The target is the transcriptional regulator TrmB.

Target sequence: MIDFACKEFEIDAVVKCSLNLTRADLQILKYFIENDEKYHTAENISTSLNFDLSTAQKTVKKLHEKQILIRLQSNLDGGGYVFVYKVKSKKEIKDIIMSTVQSWIRRLENELEIWADDK

Starting binder: GPITKASLERFGAEAIRTLGEKMKKKPVSPEALAAIRFFAVSLGIALSPAAQGEDDDADDEDKAYNQKLTEEYYQKAKAGYRDAIKLFEAQ

Co-folded model of the target and the binder:
């Protein structure tokens, strides 16, 4: 379903807009998807994609809050900790994206029903 | 000039009103429903916070991309609307 619909709507546009992502957020998400068997720190992302660490930190926090990434705490030897992140399955991500797309359709359908019921 | 959010919202409201009038008069064919859904998704993309540049983190390049995205999906929304109207008029 998503692949067929995205061929008409460029998949990057759908993902960016349904998840409210910047271009940098989208690039980082794509990297997570391409490396979906590993956990990454924000520093790993920053180094691998040549983004400022603050940008990478903001993006992984955002993607985790949107339930796209799994987050685990990794304790450091000297005390403190670091978060590590891994992307959820493609199916889980697709379901989240399609939920937003379906909400756009449902909102329109509801507006038409209300309008059609007016005197 | 580039499409504004207000102009896009006005287009959406006017299109919905016209489609509602057509739907009161005629049954909605599967083809018309598909066109209406294409309109809805295209409009949703064009009005999305990301496309409207409502993210504080957007740099100049992202802003240019967002403007292009809004224009592209506005054109797609108009196409879906026009297709739906044609399908209602052909019935």
């Amino acid at each position: 379903m998503i692949d067929f619909a995205c061929k008409e709507f460029e998949i990057d546009a759908v993902v960016k807009c349904s998840l409210n992502l910047t271009r940098a957020d989208l690039q980082i998400l794509k990297y997570f998807i391409e490396n979906d068997e590993k956990y990454h720190t924000a520093e790993n992302i920053s180094t691998s994609l040549n983004f400022d660490l603050s940008t990478a930190q903001k993006t992984v926090k955002k993607l985790h809050e949107k339930q796209i990434l799994i987050r685990l705490q990794s304790n450091l030897d000297g005390g403190g900790y670091v978060f590590v992140y891994k992307v959820k399955s493609k199916k889980e991500i697709k379901d989240i994206i399609m939920s937003t797309v379906q909400s756009w359709i449902r909102r329109l359908e509801n507006e038409l029903e209300i309008w059609a019921d007016d005197k | 000039g580039p499409i504004t959010k207000a102009s896009l919202e006005r287009f959406g409201a006017e299109a919905i009103r016209t489609l509602g009038e057509k739907m009161k008069k005629k049954p909605v064919s599967p083809e018309a429903l598909a066109a209406i859904r294409f309109f809805a998704v295209s409009l949703g993309i064009a009005l999305s916070p990301a496309a409207q540049g409502e993210d504080d983190d957007a740099d100049d390049e992202d802003k240019a991309y967002n403007q292009k995205l809004t224009e592209e999906y506005y054109q797609k929304a108009k196409a879906g609307y026009r297709d739906a109207i044609k399908l209602f008029e052909a019935q």

All structures and outcomes here were computed predictions, and none was measured at the bench.

The first mutant, E21R+R37N, ranked worse than the starting binder. In binder helix 2, Arg37 had rested on target Ile105 and formed a salt bridge with target Glu109. The shorter, neutral Asn lost the bridge and only grazed Ile105, a plausible cause. In helix 1, Arg21 lay against target Trp115 just as Glu21 had.

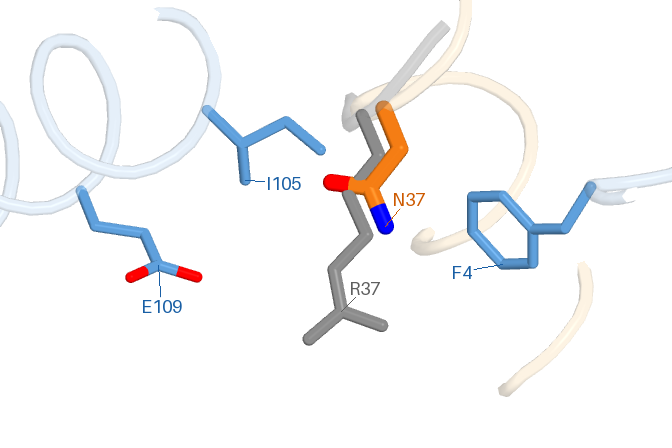
R37N near target Ile105 and Glu109, with the old side chain gray, the new one orange and target residues blue. Here and below, any dashes link polar atoms that lie close in one sampled model; the text goes by what most predictions agree on, which may be fewer bonds.

F38L+A50M+E61K was predicted to impair binding severely. Binder Phe38 had touched target Phe9, loop residue Ala50 had made a backbone hydrogen bond to target Asn20, and Glu61 in helix 3 had paired with target Arg23. Lys61 might have repelled that arginine, but the mutant could not be placed reliably enough to tell.

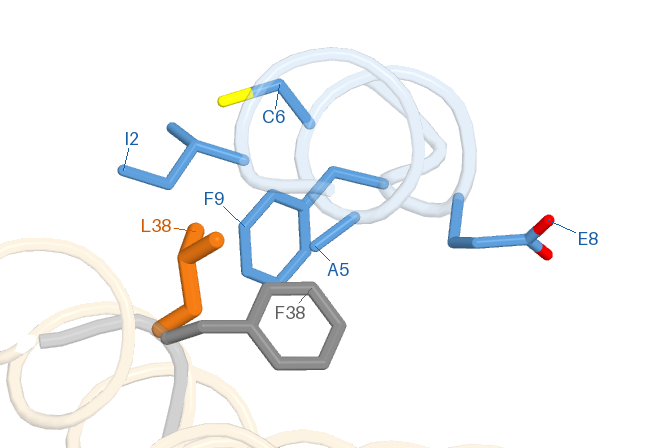
F38L with target Ala5, Glu8 and Phe9.

F39H+S42T came out behind in the prediction. Binder Phe39 had leaned on target Leu108, which the smaller, more polar His hardly reached. Binder Thr42 gained contact with target Phe9, while binder Tyr73 lost it. Poorer hydrophobic cover of Leu108 may have outweighed the gain.

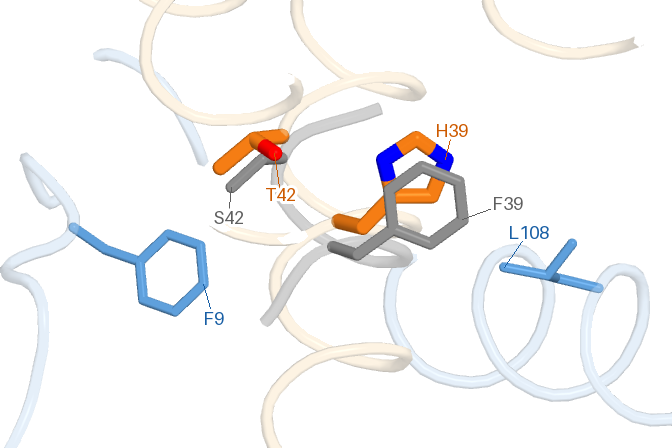
S42T and F39H with target Phe9 and Leu108.

G20A+R37Y+A58V was expected to reduce affinity. Binder Ala20 picked up target Trp115, and Val58 made no lasting contact. Tyr37 stayed on target Ile105 but had no charge to offer Glu109, again pointing to that salt bridge. Binder Asp62 also traded its salt bridge with target Lys16 for one with Arg23.

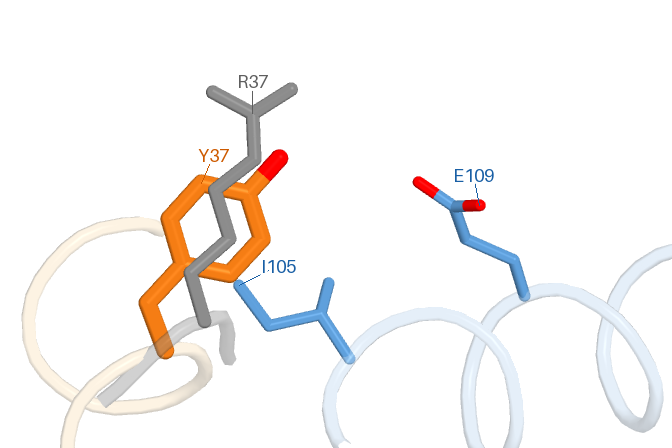
R37Y with target Ile105 and Glu109.

G20F+I45W ranked far worse, and its placement was uncertain. Binder Gly20 had been just within reach of target Leu112 and Trp115, and Ile45 had sat against target Cys17 and Trp104. Either large ring could have crowded the interface.

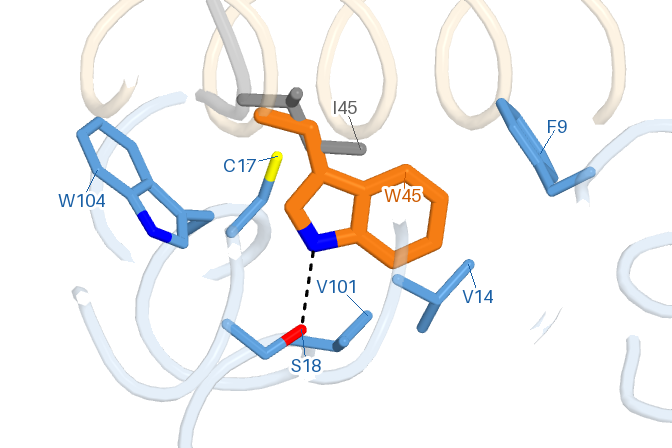
I45W among target Phe9, Val14, Cys17 and Trp104.

F38A+A51V fell far behind in the prediction. It trimmed the binder ring touching target Phe9 and enlarged a loop residue that had skimmed target Cys17. With no trustworthy model of the complex, the contacts could not explain the drop.

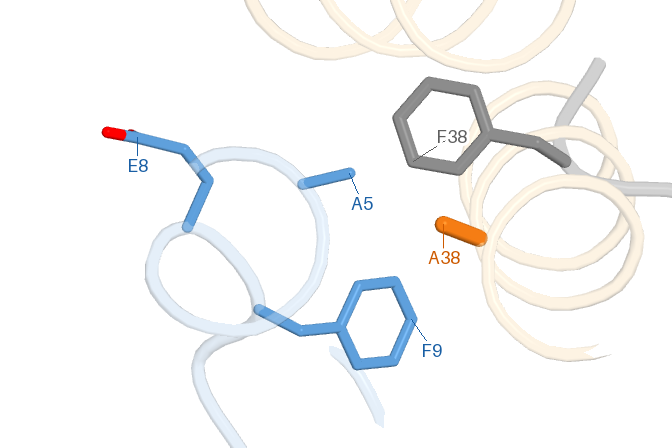
F38A with target Ala5, Glu8 and Phe9.

D55N+E61D was predicted to improve binding and replaced the start as the running best. Binder Asp55 had paired with target Lys62 but also sat near the like-charged target Asp25. Neutral Asn55 hydrogen-bonded to the backbone of target Asn20 instead, and binder Asp57 took over both the bridge and the awkward neighbor. The shorter binder Asp61 lost the salt bridge to target Arg23. The new hydrogen bond may have helped, though neither mutation was tried alone.

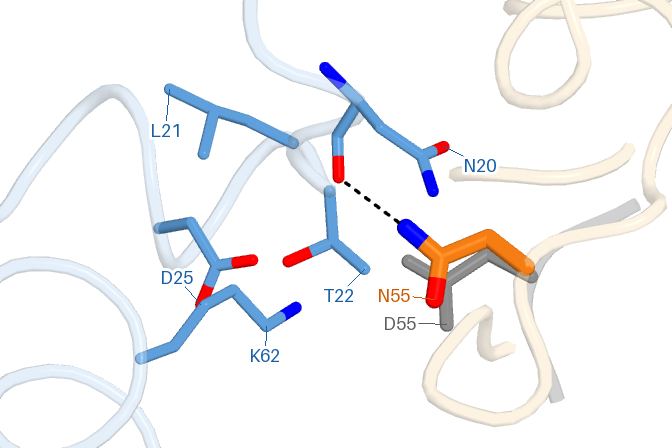
D55N with target Asn20, Asp25 and Lys62.

Built on that design, F38Q+S48R was expected to reduce affinity sharply and gave no dependable complex. Binder Phe38 had been lying against target Glu8 and Phe9, and Ser48 against target Cys17. A long, charged Arg may have fitted poorly where the small Ser had been.

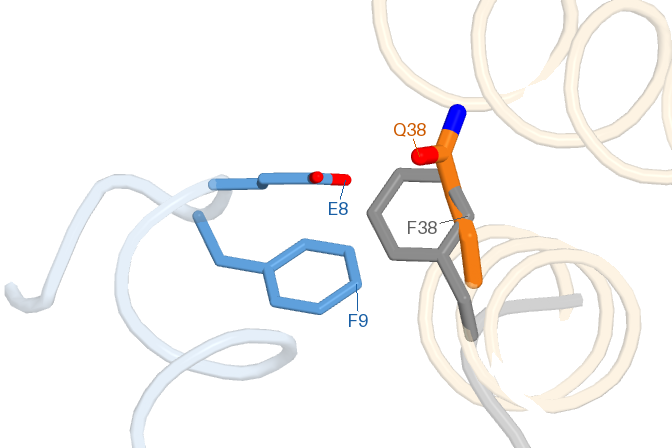
F38Q with target Glu8 and Phe9.

F38Y+I45L ranked worse. Both binder residues kept their partners, with Tyr38 adding target Phe4 and Leu45 adding target Phe9. Elsewhere, binder Ala50 left target Cys17, and binder Tyr73 lost a hydrogen bond to the backbone of target Glu10. The altered shapes may have nudged the binder enough to cost more than they added.

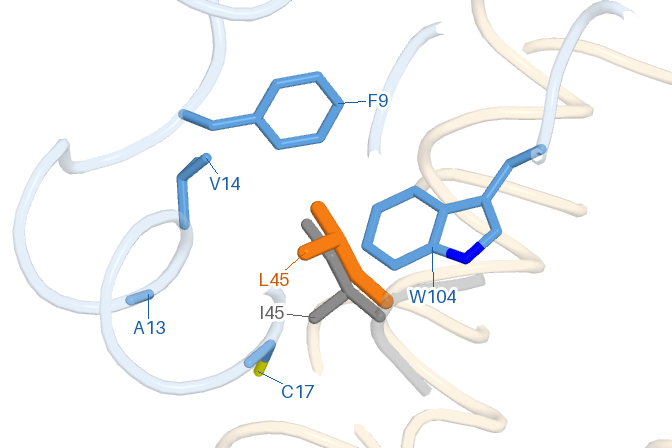
I45L among target Phe9, Val14, Cys17 and Trp104.

G53N+D62E+E72Q came out ahead in the prediction and became the running best. The longer binder Glu62 formed salt bridges with both target Lys16 and Arg23, where Asp had bridged only Lys16. Binder Gln72 removed a negative charge beside target Glu10. Loop residue 53 had no consistent target contact before or after.

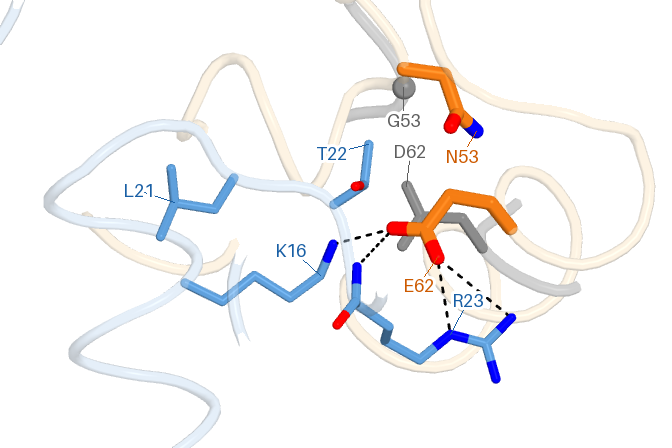
D62E and G53N with target Lys16, Thr22 and Arg23.

R17W+A40M+V41L was predicted to impair binding. Binder Trp17 lost the contact Arg had made with target Trp115. Binder Met40 gave up target Ile105 and scarcely met Leu108, while Leu41 kept target Phe9 but exchanged Trp104 and Ile105 for Val101. Binder Phe39 came off Leu108 too, suggesting that the larger side chains pushed helix 2 away from the target helix.

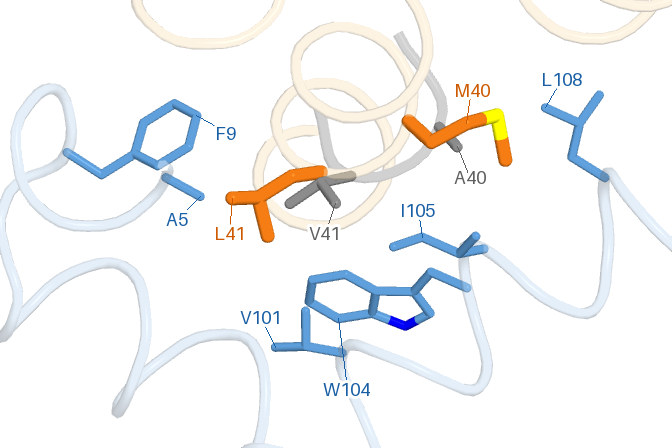
V41L and A40M with target Phe9, Val101, Trp104, Ile105 and Leu108.

E62D+Q72E ranked about level with the running best, which was retained. These reversions removed the salt bridge from binder position 62 to target Arg23 and restored the like charge near target Glu10, while binder Asn55 gained a hydrogen bond to target Asn20. Neither charge effect therefore seemed essential. The earlier gain may have owed more to the remaining G53N, which the contacts did not explain.

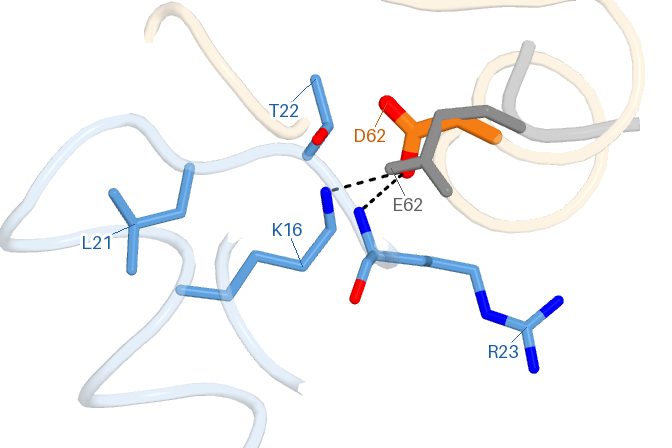
E62D with target Lys16, Thr22 and Arg23.

E21F+L69Q left predicted binding essentially unchanged and was not kept. Binder Phe21 settled on target Trp115, which Glu21 had not been touching consistently in the running best. Binder Gln69 loosened the contact Leu had made with target Lys16. The two effects may have canceled, or both may have been small.

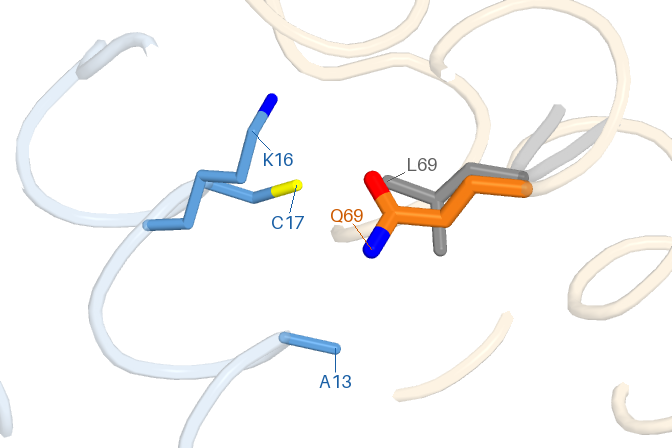
L69Q with target Ala13, Lys16 and Cys17.

F38L+Q72Y came out about even in the prediction and was also set aside. Binder Leu38 lost touch with target Glu8 and Phe9, and Tyr72, like Gln, only brushed target Glu10, which gained a salt bridge from binder Lys76. Phe38 was apparently dispensable here, casting more suspicion on A50M or E61K in the second mutant.

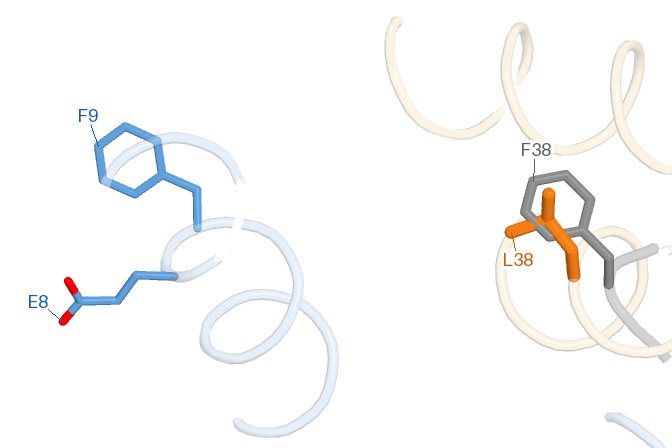
F38L with target Glu8 and Phe9.

L33E+S48T+Y65F was expected to reduce affinity greatly. It put an acid at binder position 33 near target Glu109, added a methyl group beside target Cys17, and removed the hydroxyl from binder Tyr65, which had lain on target Lys16 and Arg23. Repulsion and crowding were both plausible, but the complex was too uncertain to decide.

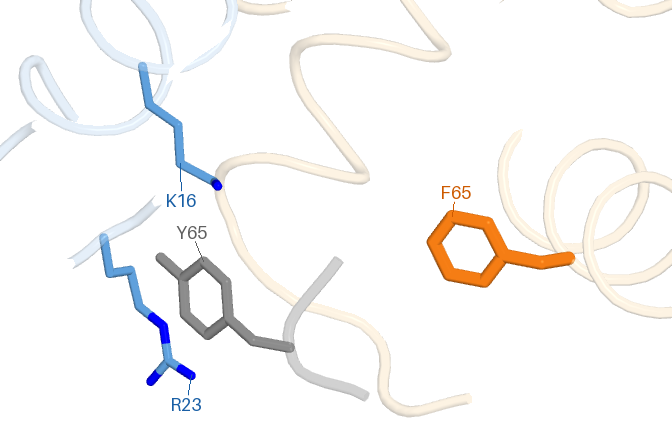
Y65F laid onto the earlier design's pose, with target Lys16 and Arg23.

S48T+A50W ranked far worse. Binder Thr48 still met target Cys17, but Trp50 lost Ala's contacts with target Cys17 and Asn20, including the backbone hydrogen bond. This stretch of loop probably needed small residues to lie close, although Thr48's share of the damage remained unclear.

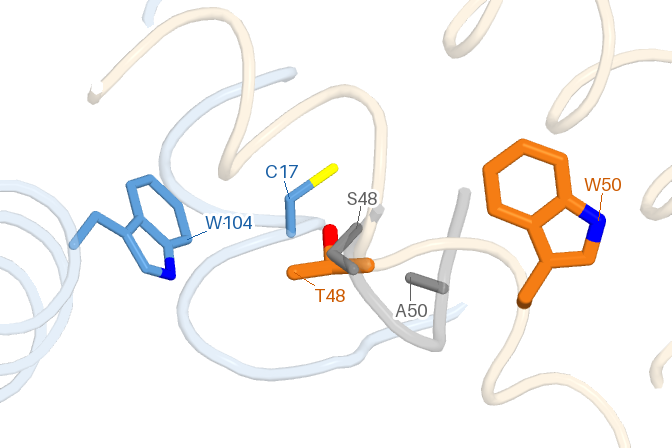
A50W and S48T with target Cys17 and Trp104, the old binder laid onto the new pose.

F11L+F38N was predicted to improve binding and became the running best. Binder Asn38 hydrogen-bonded to target Glu8 while still touching Phe9, so a short amide seemed to suit this partly polar spot. Binder Arg17 and Glu21 also gained hydrogen bonds to target Trp115. Position 11 made no persistent target contact with either side chain, but an indirect contribution from Leu11 could not be excluded.

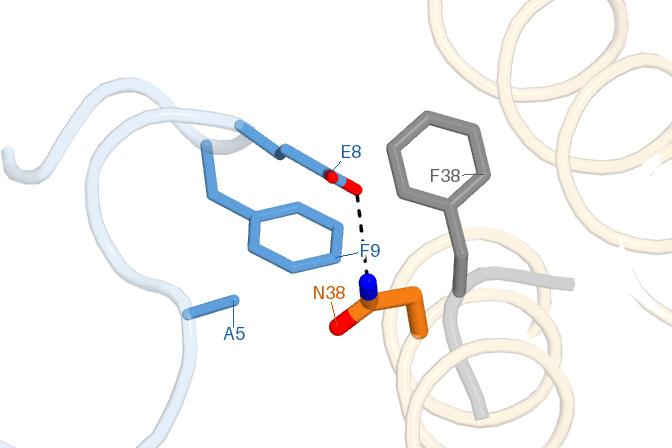
F38N with target Ala5, Glu8 and Phe9.

The best design overall carried F11L+F38N+G53N+D55N+E61D+D62E+E72Q. It ranked far better than the start, with a confidently predicted interface.

Final binder: GPITKASLERLGAEAIRTLGEKMKKKPVSPEALAAIRNFAVSLGIALSPAAQNENDDADDDEKAYNQKLTEQYYQKAKAGYRDAIKLFEAQ

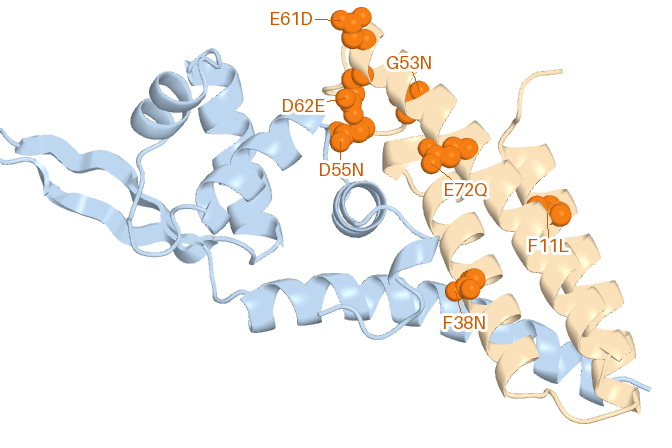
The final complex, with the target pale blue, the binder pale orange and side chains that differ from the start as orange spheres.

For this target, the predictions favored a snug hydrophobic core on binder helix 2: Phe39, a small Ala40, and branched Val41 and Ile45, together covering target Phe9, Cys17, Trp104, Ile105 and Leu108. At its edges they favored a positive Arg37 for target Glu109 and a short, polar Asn38 for target Glu8. Binder helix 1 covered target Leu112 and Trp115, with Arg17 and Glu21 hydrogen-bonding to the latter.

In the binder loop, they favored small Ser48 and Ala50 against target Cys17 and Asn20, and neutral Asn at 53 and 55. In helix 3, either acid served at 62 for target Lys16, alongside Tyr65 on target Lys16 and Arg23 and Tyr73 on target Phe9. The changes to avoid were extra bulk at binder positions 40, 41, 45, 48 and 50 and loss of the charge at 37, although all of these were tried only in combination with other mutations.